The target is the Asp23/Gls24 family envelope stress response protein of Pseudonocardiaceae bacterium YIM PH 21723.

Target sequence: MTAVLDAGVTGRTTISDAVVRRLATAALREVEGVRDNDQVSAQVLGHRVVLSTRFAVAYPQSVGAVTERVRQHLMDRVGAMTGLAVQRVDVRVARLVADGEQTRRVR

Starting nanobody, numbered sequentially along the chain: EVQLVESGGGQVETGGSLRLSCQASGSVSSIIIMAWFRQRPGKEREFVATIQISEGRTTYGSSVKGRFTISRDNAKSTVYLQMNSLKPEDTAVYYCYAVLSDSDSWGQGTQVTVSS

Structure prediction before any mutation:
Amino acid sequence: MTAVLDAGVTGRTTISDAVVRRLATAALREVEGVRDNDQVSAQVLGHRVVLSTRFAVAYPQSVGAVTERVRQHLMDRVGAMTGLAVQRVDVRVARLVADGEQTRRVR
Amino acid sequence: EVQLVESGGGQVETGGSLRLSCQASGSVSSIIIMAWFRQRPGKEREFVATIQISEGRTTYGSSVKGRFTISRDNAKSTVYLQMNSLKPEDTAVYYCYAVLSDSDSWGQGTQVTVSS
């Protein structure tokens, strides 16, 4: 069961956790300074959604600044895209990476 | 997998209209939501509109609501973005985006330029 959009005007419409997760992931991938940016989960409850994300932050960017930018961006964009109230965005920074650390080729 | 091809971009005067198209190919029956995003010069990519493919329900970003309309033609596997009352701040590259249950896909983008 997922959120009901605009129930007072039209019939009920639901958007699943998986769809919200993918939309949120698209929004996360647009934020500078975020690495490992494909780890998002969503839990839709009624008209509300809770997002959780885990990522790495690239030096020399501030963990606090990047975290706040991610939180605000996801609240704005997912809310706009889905019509759901984003109740909370839980953010976890898994590690810091140097700007020169790129994905090594793995055979 | 789904491939998306946008068309319909171009240059138009303030107050004018354009209609963008995004044609999907591949596993099109699996598409759940299609969306338009845009990236204005010097700005981050931003959401414009969504449509739920099976039910037709739409949502819009606040800056375009009332001026833009997203619609679909499921028989042609195509979504449209009708853009009316265009303003210079609508100048951007417009991207089509499709969400499936197990994947997503982006188009290459089409440029829209609104001159004053």

All structures and binding changes described here are computational predictions, not experimental observations.

## Mutant 1: I32Y, I33L, V99M

Predicted binding was weaker with I32Y and I33L in CDR1 and V99M in CDR3. The binder's V99 had rested against target V19 and L23, while I33 grazed L23 and I32 had no consistent partner. Methionine may have been too long for that hydrophobic patch, but the mutant could not be placed reliably, leaving the cause open.

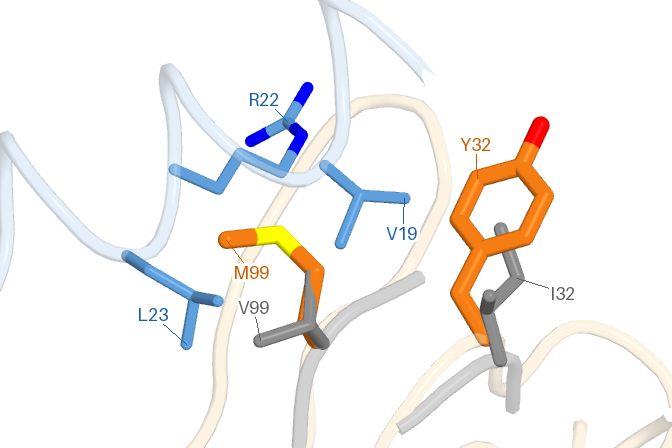
V99M and I32Y on the earlier pose near target V19, R22 and L23, with old side chains gray, new ones orange and target residues blue. The close-ups each come from a single predicted structure, whose polar contacts are dashed; a bond that most other predictions lack is treated as absent in the text.

## Mutant 2: T50I, Y97G, V99T

The modelled interface deteriorated with T50I in CDR2 and Y97G and V99T in CDR3. T50 had met target M81, and Y97 had brushed R22 and L23. Removing an aromatic ring and making position 99 polar plausibly eroded hydrophobic contact, although no dependable pose emerged to confirm this.

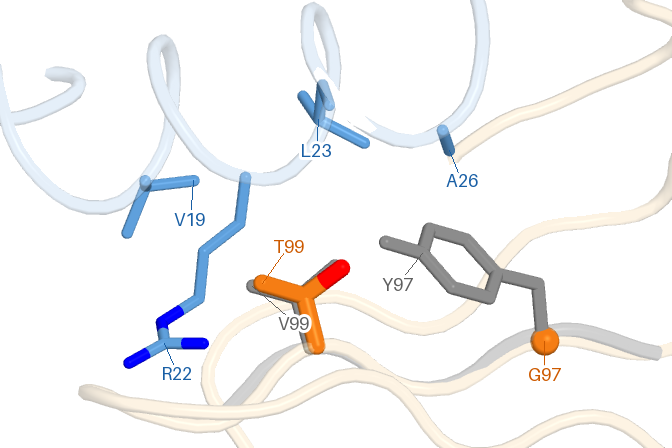
V99T and Y97G on the earlier pose, with target V19, R22, L23 and A26.

## Mutant 3: S54R

S54R in CDR2 made the modelled interaction stronger and gave a new working design. The pose shifted, but neither serine nor arginine touched the target consistently, so direct contacts did not explain the gain.

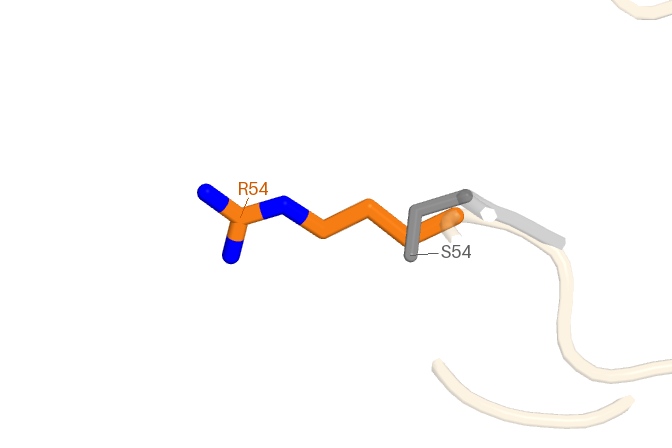
S54R, with the old binder laid onto the new pose and no target residue close enough to draw.

## Mutant 4: T59E, L100R, S103Y

Combining T59E in CDR2 with L100R and S103Y in CDR3 had a negative predicted effect. T59 had lain against target A80 and hydrogen-bonded to its backbone. L100 and S103 had both skimmed target R22, which an arginine at 100 might repel. The mutant's placement was too uncertain to single out a cause.

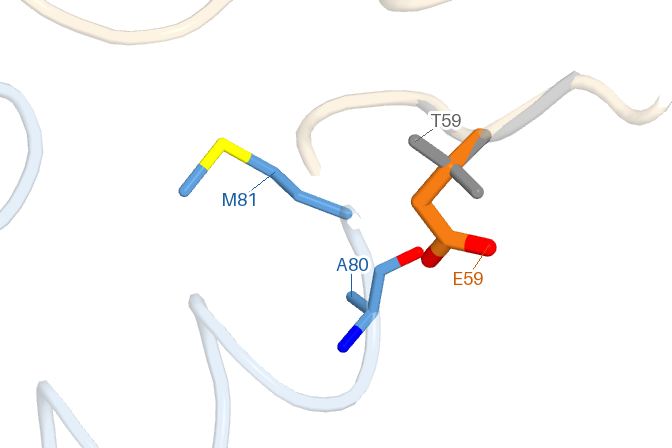
T59E on the earlier pose, beside target A80 and M81.

## Mutant 5: T50M, V99M, D104E

With T50M, V99M and the CDR3 mutation D104E, predicted binding was much weaker. T50 had contacted target M81, V99 had met V19, R22 and L23, and D104 had formed a salt bridge with R22. Glutamate kept the charge, so crowding by the methionines seemed likelier, though no trustworthy pose was found.

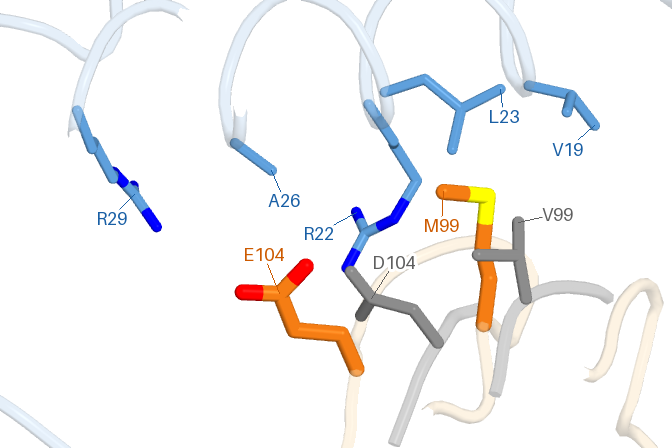
V99M and D104E near target V19, R22 and L23.

## Mutant 6: Q52Y, Y97R, D104Q

Q52Y in CDR2, together with Y97R and D104Q, made the modelled interaction much weaker and left the pose unresolved. Q52 had hydrogen-bonded to the backbone of target T82. The other mutations removed the acidic partner of target R22 and put a positive charge near it. Any of these changes could have contributed.

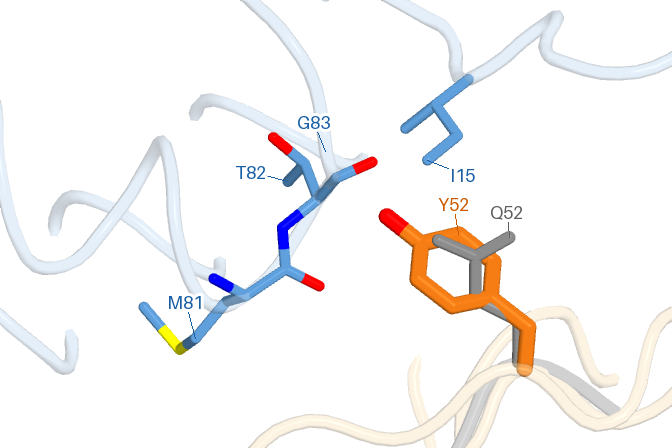
Q52Y on the earlier pose, with target I15, M81, T82 and G83.

## Mutant 7: I33T, R57K, T59Y

The modelled interface improved greatly with I33T in CDR1 and R57K and T59Y in CDR2, and this mutant became the working design. The binder adopted a different pose. Whereas I33 had only grazed target I15, V19, L23 and M81, T33 sat against M81 and hydrogen-bonded to its backbone, a bond that an isoleucine side chain cannot make.

Y59 gave up threonine's hydrogen bond to target A80 but spread across both D76 and A80. Position 57 had no lasting partner before or after. This mutant alone could not apportion the gain.

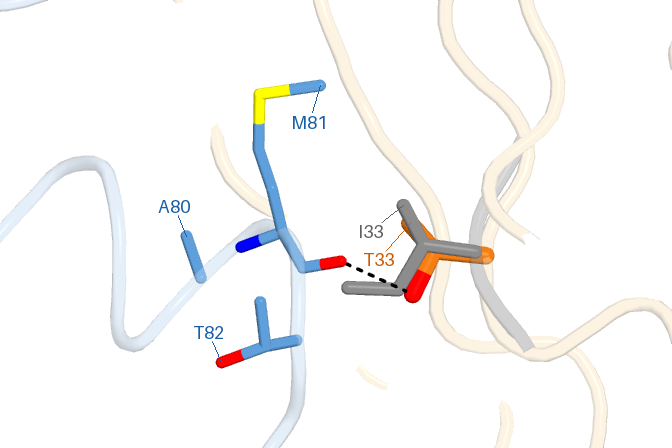
I33T beside target A80, M81 and T82, with the old binder laid onto the new pose.

## Mutant 8: S103Y

S103Y alone left predicted binding essentially unchanged and was not kept. Like serine, tyrosine only skimmed target V19 and R22, so the ring apparently found little to do. Elsewhere, the binder's R54 gained contact with target V9, without evident benefit.

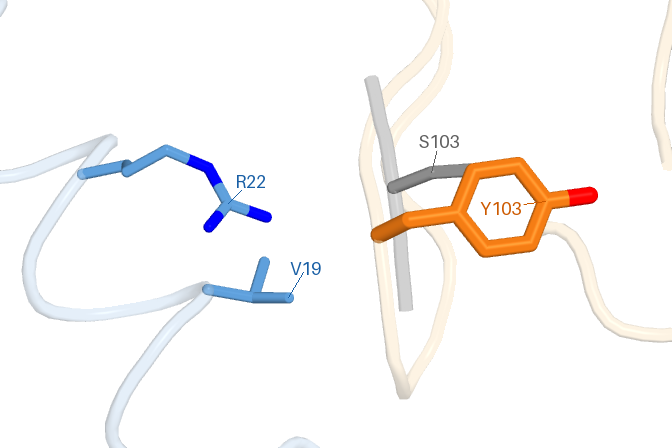
S103Y near target V19 and R22.

## Mutant 9: V99Y

The predicted effect of V99Y was strongly negative. Valine had nestled against target L23, whereas the tyrosine mutant had no reliable pose. This single mutation suggested that the site lacked room for an aromatic ring, consistent with the earlier losses in mutants carrying V99M.

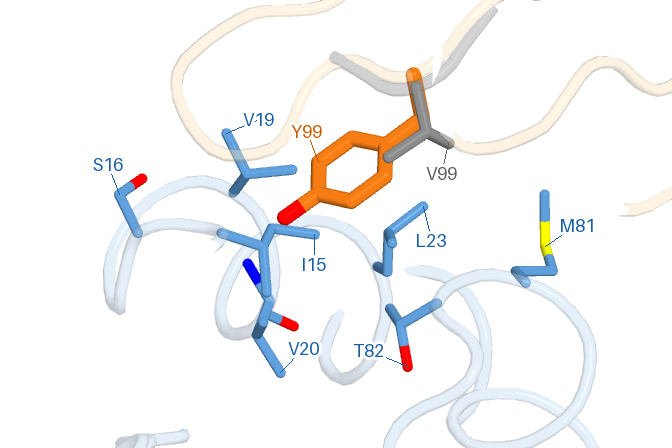
V99Y on the earlier pose, among target I15, V19, L23 and M81.

## Mutant 10: T33I

Restoring isoleucine with T33I made predicted binding much weaker. The hydrogen bond and close contact with target M81 gave way to glancing contacts with I15, V19 and L23. As the pose shifted, binder I32 lost target I15, T50 lost A80 and Y97 lost M81, although Y59 reached M81.

With K57 and Y59 still present, this reversal isolated the value of T33. Its small, hydroxyl-bearing side chain appeared to hold the surrounding interface in register.

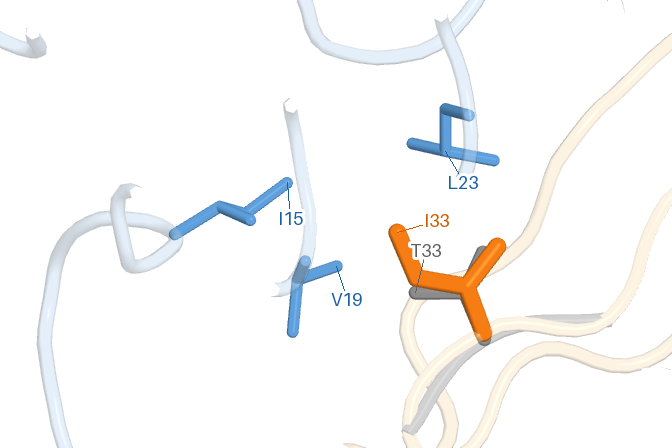
T33I near target I15, V19 and L23, with the old binder laid onto the new pose.

## Mutant 11: T50W, Y59M, S101F

The modelled interface deteriorated sharply with T50W, Y59M and the CDR3 mutation S101F. T50 had fitted against target A80 and M81, and Y59 against D76 and A80. S101 had touched T13 and formed a backbone-to-backbone hydrogen bond with S16. Large rings in place of small residues may have obstructed this close approach, but no credible pose was available to check.

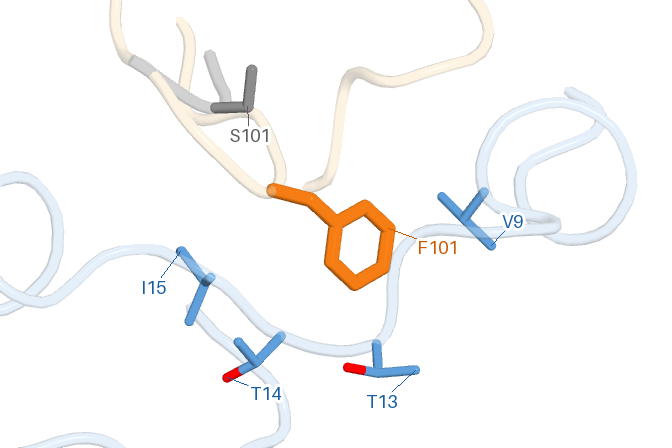
S101F near target V9, T13, T14 and I15.

## Mutant 12: S101A, S103Y, D104E

Predicted binding grew stronger with S101A, S103Y and D104E, and all three entered the working design. A101 lost the contact with target T13 but kept the backbone pairing with S16 and added another hydrogen bond to that residue through its own backbone. Y103 merely brushed V19. E104 preserved the salt bridge with R22 and also lay against V19, plausibly thanks to its extra methylene group.

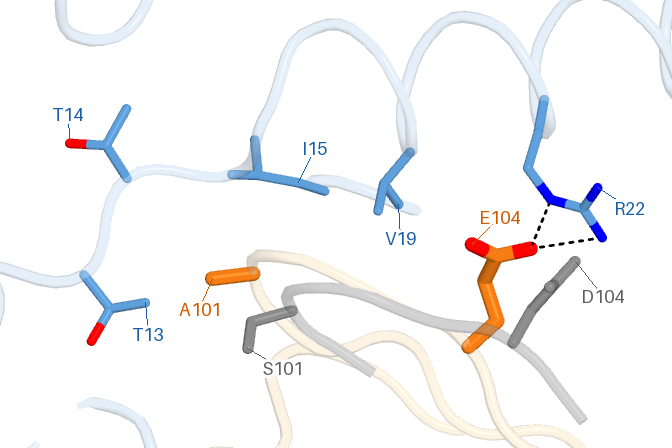
S101A and D104E, with target T13, T14, I15, V19 and R22.

## Mutant 13: A101S

A101S had a roughly neutral predicted effect, so alanine stayed. Both residues made the same hydrogen bonds to target S16, using main-chain atoms that either could supply. Since S103Y had also been neutral earlier, D104E became the likeliest source of the preceding gain, although it was never tested alone.

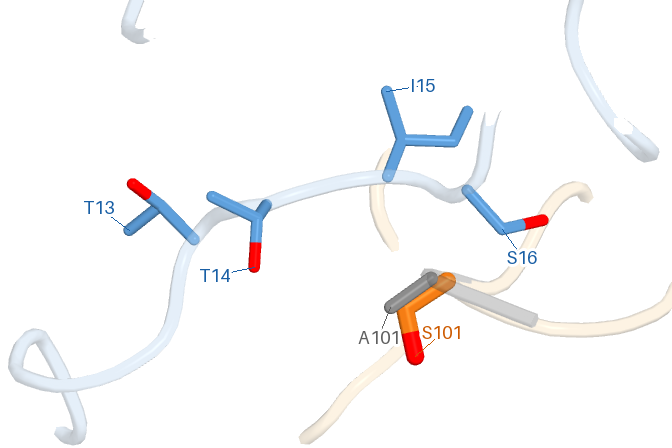
A101S beside target T13, T14, I15 and S16.

## Mutant 14: R54D

The modelled interaction became much weaker with R54D. Neither residue held a stable target contact, yet binder V28 lost target A3 and V4, and I31 lost L5. The effect therefore seemed indirect. One possibility, also consistent with S54R, was that positive charge here suited the target's N-terminal segment, which carries the acidic D6.

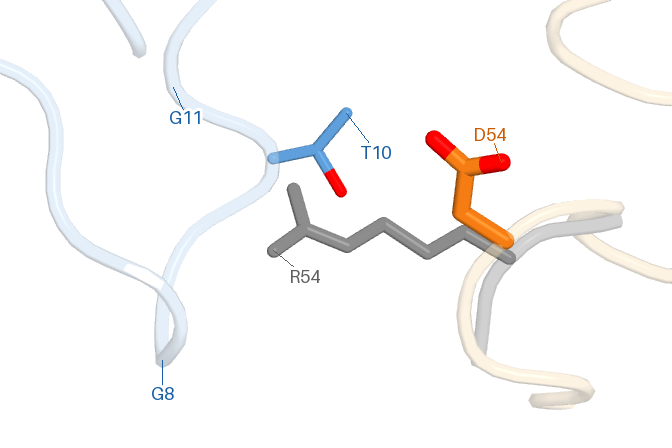
R54D near target G8, T10 and G11.

## Mutant 15: T33L

T33L left predicted binding much weaker, with no well-defined pose. Like isoleucine, leucine was bulkier than threonine and lacked a hydroxyl to bond with the backbone of target M81. Hydrophobicity alone apparently did not satisfy this site.

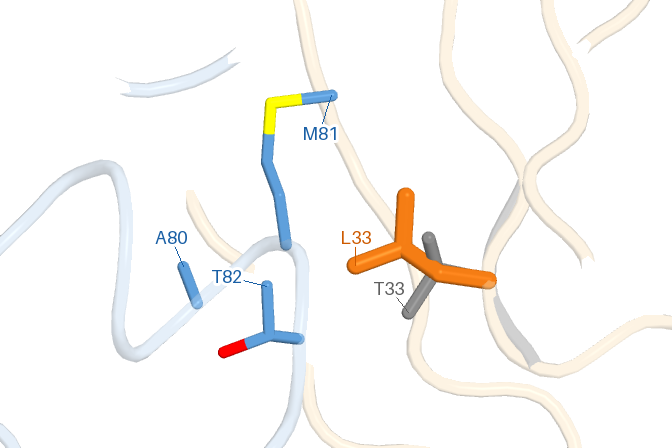
T33L on the earlier pose, beside target A80, M81 and T82.

## Mutant 16: I31L, T33D, Y103A

Together, the CDR1 mutations I31L and T33D and the CDR3 mutation Y103A had a strongly negative predicted effect. I31 had leaned on target L5, and Y103 had scarcely met V19. Aspartate at 33 would put a charge against M81 and be a poor hydrogen-bond donor. That made T33D a plausible cause, but it was not isolated and the pose was uncertain.

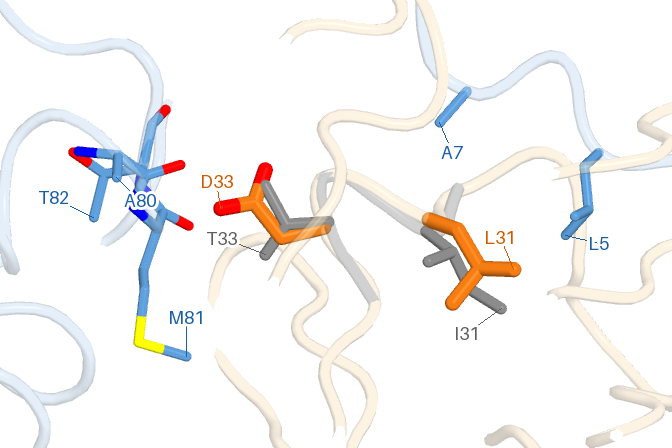
T33D and I31L on the earlier pose, with target L5, A7, A80, M81 and T82.

## What the predictions favor

Mutant 12 was the best design overall, with much stronger predicted binding than the start and a confidently modelled interface. It carried I33T, S54R, R57K, T59Y, S101A, S103Y and D104E.

Final sequence: EVQLVESGGGQVETGGSLRLSCQASGSVSSIITMAWFRQRPGKEREFVATIQIREGKTYYGSSVKGRFTISRDNAKSTVYLQMNSLKPEDTAVYYCYAVLADYESWGQGTQVTVSS

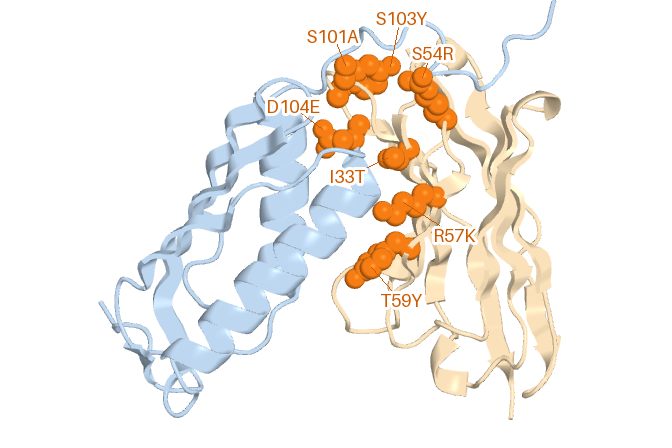
The final complex, with the target pale blue, the binder pale orange and side chains that differ from the start as orange spheres.

The predictions favored a close fit around target M81. The clearest preference was for threonine at binder position 33, bonded to the M81 backbone, with F37, T50 and Y97 also contacting that methionine. Nearby, Q52 hydrogen-bonded to the backbone of target G79 and A80, Y59 covered D76 and A80, and F47 met R77.

On the helix bearing target V19, R22 and L23, the model favored compact, hydrophobic V99 against L23 and an acidic residue at 104 to pair with R22, probably best as glutamate. Alanine or serine at 101 served equally for backbone bonding to target S16, and position 103 accepted serine or tyrosine.

The target's N-terminal A3 to L5 was held by hydrophobic binder residues V28, I31, M34 and I53, with hydrogen bonds to its backbone from framework N74 and S77. Arginine was preferred at 54, apparently for indirect reasons.

The clearest things to avoid were larger aliphatic residues at 33, tyrosine at 99 and aspartate at 54. Bulk at 50 or 101 and loss of the charge at 104 also looked unfavorable, but were tested only alongside other mutations.